# Nanobody substitutions against a Bacteroidaceae DUF3791 protein

This site on the DUF3791 domain-containing protein from Bacteroidaceae is chemically mixed. Its helices expose hydrophobic side chains among acidic, basic and polar ones, so a binder must cover nonpolar surface without stranding the neighbouring charges. The structures here are predicted, and the binding verdicts drawn from them are computed rather than measured.

Target: MDKQIRDIAYFISFCIEQYMNEKGIDENQVISIFSEHNILDYLNEHYEVLHTQSRQWLIAEIDEIINKSKKQ

Starting nanobody: EVQLLESGGGLVQAGDSLRLSCAASGRTSGILAMGWFRQAPGKEREFVAAIILMINLTYYADSVKGRFTISRDNAKNTVYLQMNSLKPEDTAIYYCAATSKYNWYALDEEDAYNYWGQGTQVTVSS

In silico complex, binder last:
């Protein structure tokens, strides 16, 4: 398996786990939220920038995307 | 609770193409990724390709990269393996697999998958 693709998949798993812990919700709930708001696509597309950011920054960014999609 | 049905196997000549299909049925709403494995006579089952269904992120074994393409239909419950430039070394039983887990960095390992099909034979003659 391509190392870069494995690294992206690991990063996405990390974001799911951190969001679970921050919001106190289970993995199925997070996957549902991320799917509804296209967060998985966002994390995949912007991996090169996002994987260098802090946990707190990533959670805030994800929350901002979710809030924007609700307004539209 | 999930059933996987492979189709499209057969006997072909070296250099030919073949497309395998895997249809998932049952409680498919929780399936997050699907993949293909193969087992040649006298060998251990090995990874071929996988796809994360929601984002179409694809993974390939080095031995098939550039020749095989995994894809899915819009219904998200059927995946395909397009096999081009087939070689006698590709002769194997091809198994479809699916997972409801999100540890997608390990999709090249059998342990990542909790549903398996019965397999379809692909035979490539020289």
């Amino acid at each position: 398996m391509d190392k870069q693709i494995r690294d992206i998949a690991y990063f996405i798993s990390f974001c799911i786990e951190q969001y679970m812990n921050e919001k106190g919700i289970d993995e199925n709930q997070v996957i549902s939220i991320f799917s509804e708001h296209n967060i998985l696509d966002y994390l995949n597309e912007h991996y090169e920038v996002l994987h260098t950011q802090s946990r707190q920054w990533l959670i805030a960014e994800i929350d901002e995307i979710i809030n924007k999609s609700k307004k539209q | 609770e999930v059933q996987l049905l492979e189709s499209g196997g057969g006997l072909v000549q070296a250099g030919d193409s073949l497309r395998l299909s895997c249809a998932a049925s049952g409680r498919t709403s929780g399936i997050l990724a699907m993949g293909w494995f193969r087992q040649a006579p006298g060998k251990e089952r090995e990874f071929v390709a996988a796809i994360i269904l929601m984002i179409n992120l694809t993974y390939y074994a080095d031995s098939v990269k550039g020749r095989f393409t995994i894809s899915r239909d819009n219904a998200k419950n059927t995946v395909y393996l397009q096999m081009n430039s087939l070689k006698p070394e590709d002769t194997a039983i091809y198994y479809c697999a699916a997972t409801s887990k999100y540890n997608w960095y390990a999709l090249d390992e059998e342990d990542a998958y909790n549903y398996w099909g019965q397999g379809t034979q692909v035979t490539v003659s020289s």

Numbering is sequential along each chain. Every substitution is in the nanobody, and each mutant is built on and compared with the incumbent, the best design so far.

## Y59T

In silico, affinity improves greatly over the starting design. In CDR2, Y59 packs against target M1 and I5. Threonine keeps both contacts and hydrogen-bonds to target D2 and its backbone, so a shorter polar side chain seems to suit the target's N-terminus. Y59T is carried forward.

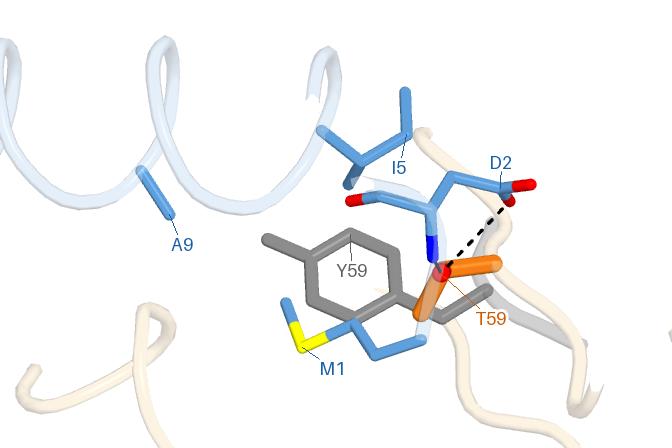
Y59T beside target M1, D2, I5 and A9, with the old side chain gray, the new one orange and target residues blue. Each close-up shows one of several predicted models, with close polar atoms joined by dashes; only those that persist from model to model count as bonds in the text.

## T59V/D108I

Predicted binding falls far below the incumbent's, and the complex cannot be placed reliably. Valine lacks the hydroxyl that T59 offers target D2, while isoleucine in CDR3 cannot replace D108's salt bridge to target R6. Either loss could be responsible.

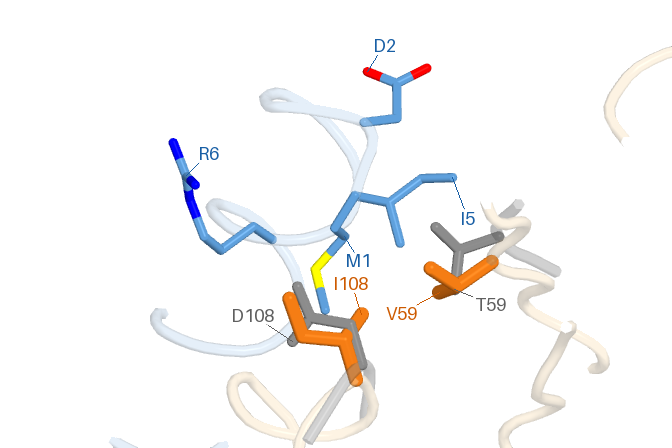
T59V/D108I with target M1, D2, I5 and R6.

## L107P

This mutant should bind far less avidly, and it yields no dependable model of the complex. L107 only grazes target M1, so lost contact explains little. Proline may instead distort the CDR3 backbone next to D108.

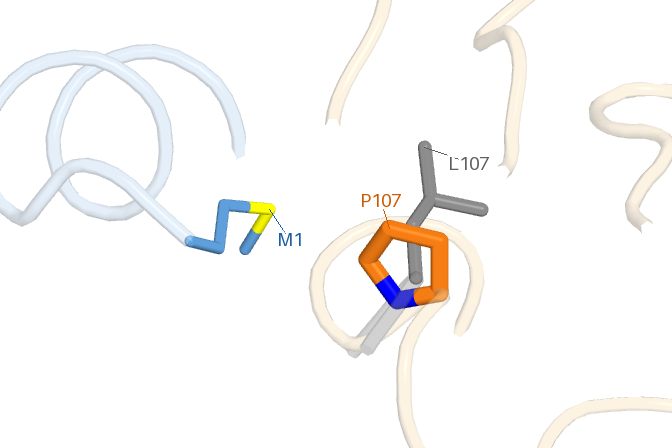
L107P with target M1.

## I55L/L57Q

Computed affinity declines steeply, leaving the binding mode uncertain. In CDR2, I55 rests on target L40, D41 and N44, and L57 on target I5 and N44. Altered branching at 55 or added polarity at 57 could spoil this packing.

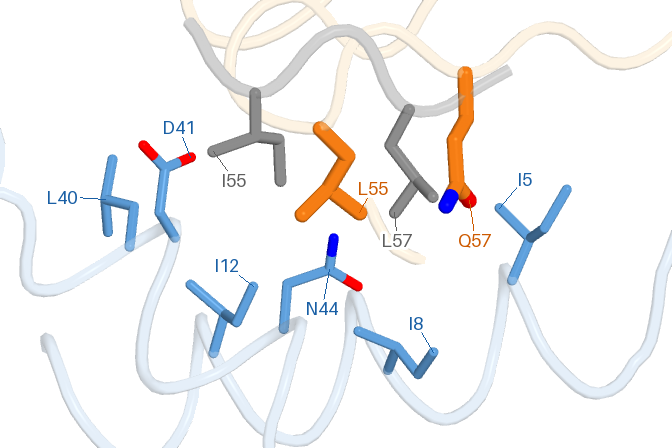
I55L/L57Q with target I5, I8, I12, L40, D41 and N44.

## W104Y/A106L

Modelled binding outperforms the incumbent's. In CDR3, W104 packs on target I12 alone, whereas tyrosine also reaches target A9 and forms a backbone hydrogen bond to target S13. Binder Y102 gains contacts with target S13 and M20, although T59 loses its bond to the D2 backbone.

The smaller ring may seat the loop better. Position 106 has no consistent contact before or after, but an indirect contribution remains possible. Both substitutions are kept.

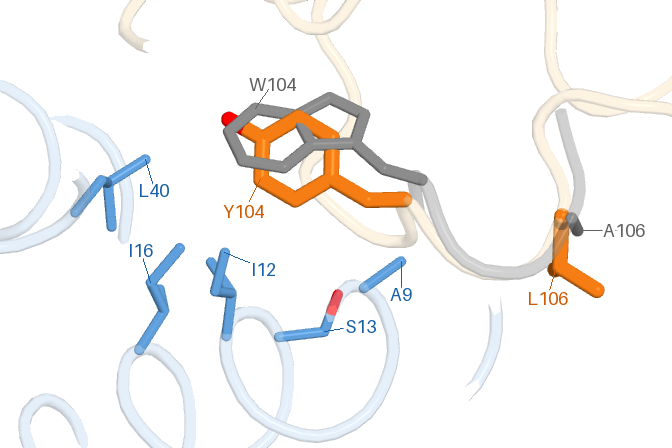
W104Y/A106L with target A9, I12, S13, I16 and L40.

## Y104L/Y105F

This pair should bind less avidly than the incumbent. L104 keeps the backbone bond to target S13 but gives up packing on A9 and I12. F105 still covers target A9, Y10 and S13, yet loses its backbone bond to R6. That bond does not use the tyrosine hydroxyl, so the loop may have shifted.

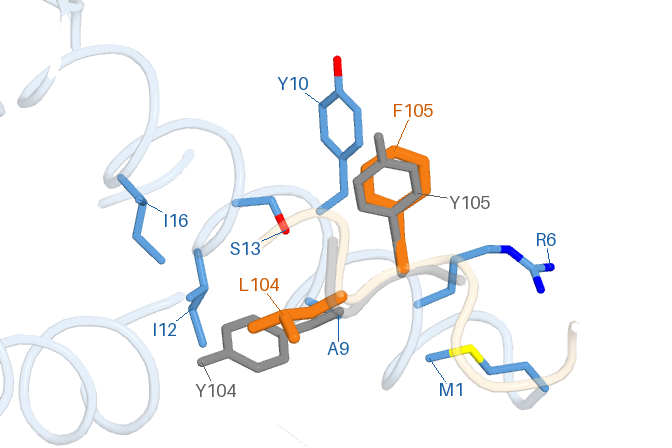
Y104L/Y105F with target M1, R6, A9, Y10, I12, S13 and I16.

## M54G/Y102F

In silico, affinity declines. Glycine removes the CDR2 methionine's packing on target S35 and L40 and merely brushes D41. In CDR3, F102 preserves the tyrosine's contacts with target S13, I16, E17, M20 and E27. The missing side chain at 54 is the likelier cause, though it is not isolated.

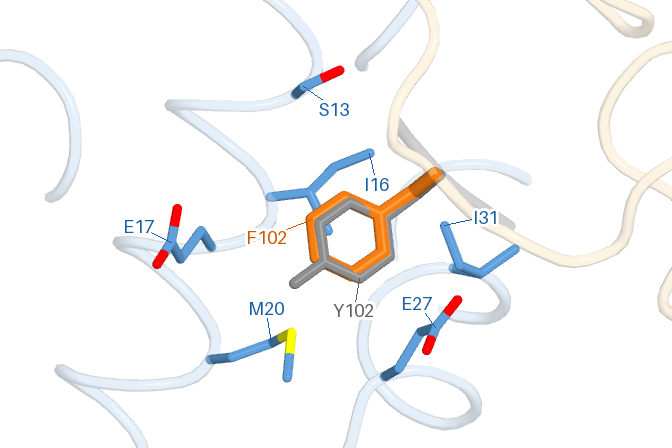
Y102F with target S13, I16, E17, M20, E27 and I31.

## M54L/Y102V

Predicted binding underperforms the incumbent's by a wide margin. L54 holds target L40 but loses S35. V102 gains target I31 and a backbone bond to E27, but no longer packs on S13, E17 or M20. Valine is probably too small to span the patch the ring covers.

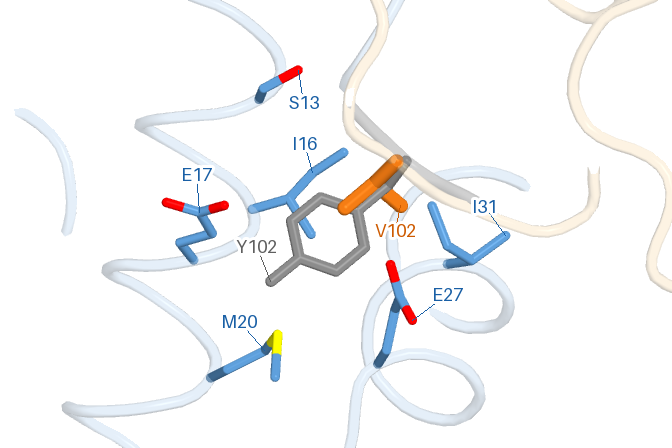
Y102V with target S13, I16, E17, M20, E27 and I31.

## N56G

This mutant should bind about as well as the incumbent, which stays in place. Neither residue at this CDR2 position engages the target consistently. The salt bridge from framework K65 to target D2 disappears at no evident cost, suggesting it is dispensable.

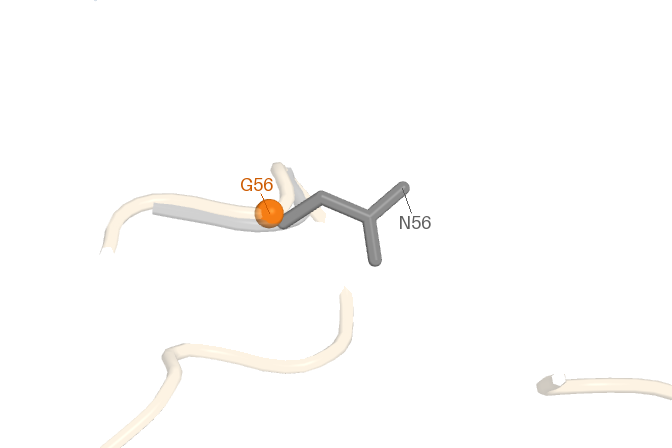
N56G, with no target residue close enough to draw.

## I55M/Y104S

Computed affinity drops sharply, and no trustworthy complex emerges. Methionine puts a flexible chain where branched I55 meets target L40, D41 and N44, while serine removes the ring lying on target A9 and I12. Their effects cannot be separated.

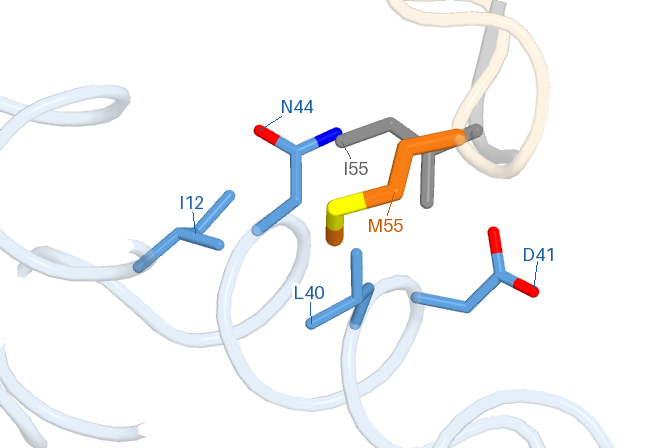
I55M, laid onto the earlier design's pose, with target I12, L40, D41 and N44.

## T58A

Modelled binding parallels the incumbent's, and the substitution is not kept. Threonine and alanine both make only marginal contact with target I5, so this CDR2 side chain appears to contribute little.

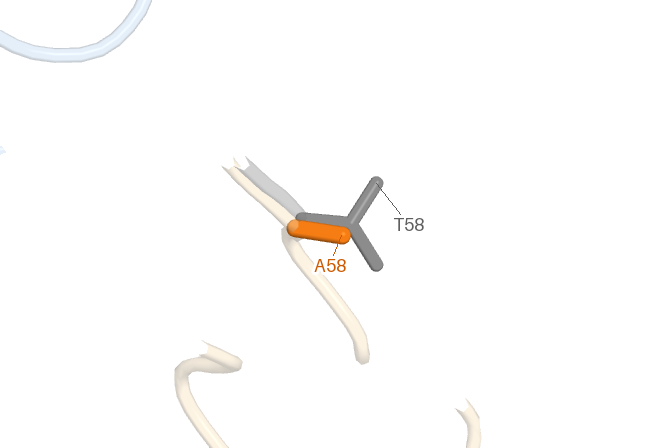
T58A, with no target residue near enough to show.

## Y104I/Y105G

This mutant should bind much less avidly. I104 retains the contacts with target A9, I12 and S13. G105 keeps the backbone bond to target R6 but leaves no side chain against A9, Y10 and S13. Losing that ring is the more plausible cause, though the change at 104 may add to it.

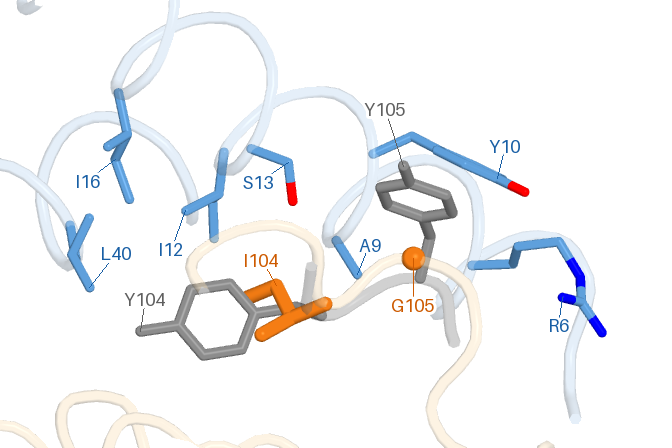
Y104I/Y105G with target R6, A9, Y10, I12, S13, I16 and L40.

## T59F

In silico, affinity falls below the incumbent's. Phenylalanine keeps target M1 and I5 and even adds A9, while binder D108 loses a hydrogen bond to the M1 backbone. Together with Y59T, this suggests that a ring fits here less well than threonine, despite touching more of the target.

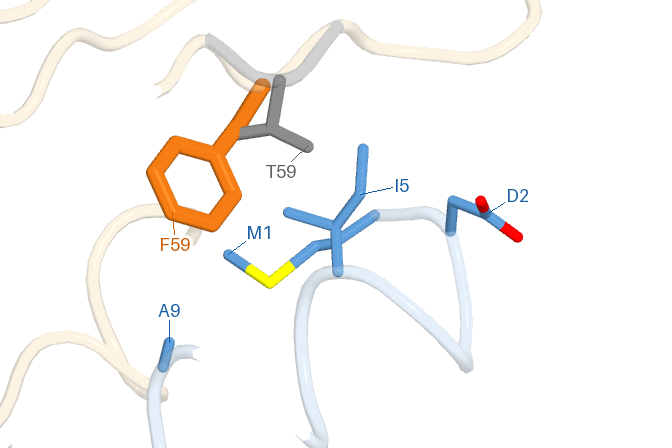
T59F with target M1, D2, I5 and A9.

## S100R/Y102M

Predicted binding falls well short of the incumbent's. In CDR3, R100, like serine, only skirts target E27 and forms no salt bridge. M102 keeps most of the tyrosine's partners and adds a backbone bond to target E27, but loses packing on S13. Such modest changes do not explain the size of the drop, which may reflect ring shape or arginine bulk.

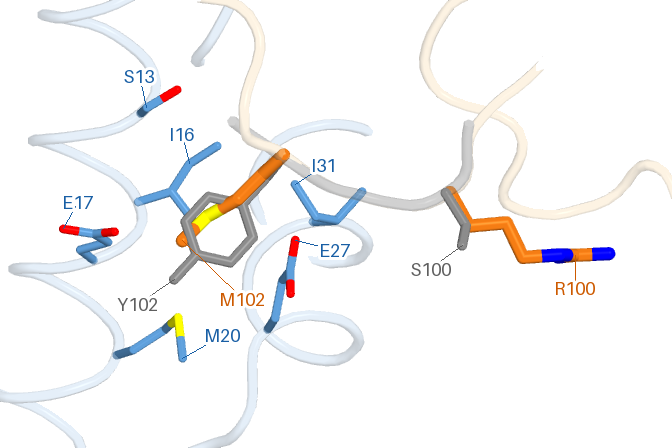
S100R/Y102M with target S13, I16, E17, M20, E27 and I31.

## K101S/N103L

This pair should bind more avidly than the incumbent. Position 101 has no lasting contact in either form, and 103 stays at the fringe of target S13, so contacts do not account for the gain. These CDR3 residues flank Y102 and may influence how it is presented. Both substitutions are carried forward.

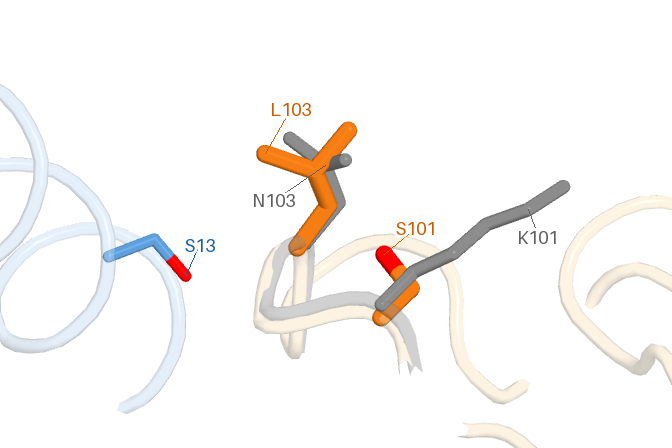
K101S/N103L with target S13.

## M54N/Y102R

Computed affinity declines greatly. Asparagine reduces M54's packing on target S35 and L40 to glancing contact. R102 gains a salt bridge and a backbone bond to target E27 but stops packing on S13, and binder Y104 loses its contact with target L40. The new charge pairing apparently cannot offset the weakened packing.

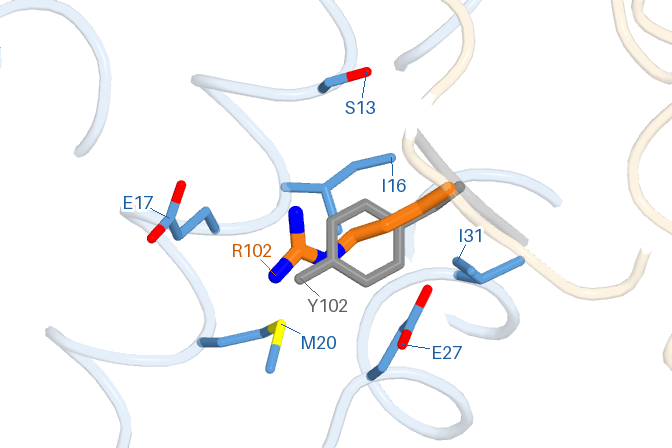
Y102R with target S13, I16, E17, M20, E27 and I31.

## M54L

Modelled binding matches the incumbent's, so methionine stays. Leucine packs on the same target residues, S35 and L40. Its tolerance here points to valine as the main liability in M54L/Y102V, although the surrounding sequence differs.

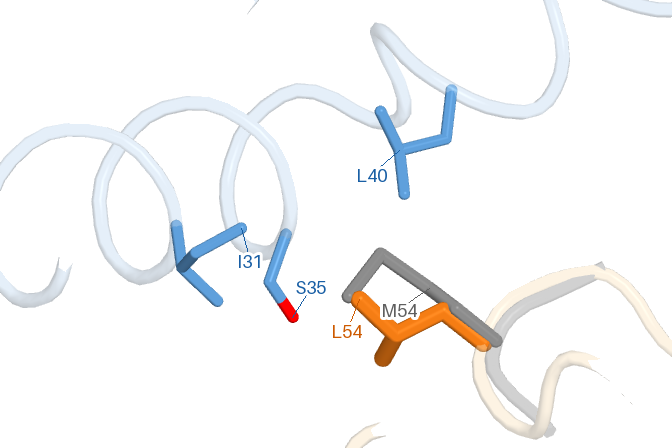
M54L with target I31, S35 and L40.

## The resulting design

The best design carries Y59T/K101S/N103L/W104Y/A106L. It is predicted to bind far better than the start, with a confidently modelled interface.

Sequence: EVQLLESGGGLVQAGDSLRLSCAASGRTSGILAMGWFRQAPGKEREFVAAIILMINLTTYADSVKGRFTISRDNAKNTVYLQMNSLKPEDTAIYYCAATSSYLYYLLDEEDAYNYWGQGTQVTVSS

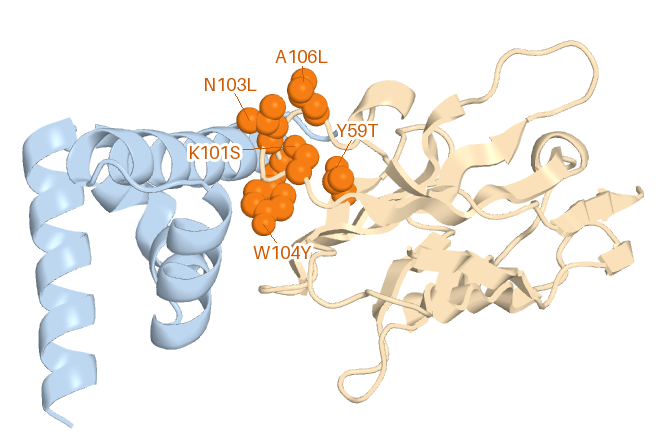
The whole final complex, with the target pale blue, the binder pale orange and the side chains that differ from the start as orange spheres.

## What this target wants

The predictions favor three aromatic CDR3 side chains along the target's helical face: Y102 over S13, I16, M20 and E27, Y104 over A9, I12 and L40, and Y105 over A9, Y10 and S13. All three also make backbone hydrogen bonds. Every mutant lacking one of these rings is predicted to bind worse, though each carries a second substitution.

In CDR2, the models favor methionine or leucine at 54 and the original I55 and L57 for packing around target L40 and I5. At the target's N-terminus, they favor small, polar T59 beside D2, with D108 paired to R6.

Binder positions 56 and 58 tolerate smaller residues, and the peripheral CDR3 positions 101, 103 and 106 merit exploration. The predictions argue against rings at 59, proline at 107, glycine or asparagine at 54, and trading aromatic packing for a salt bridge.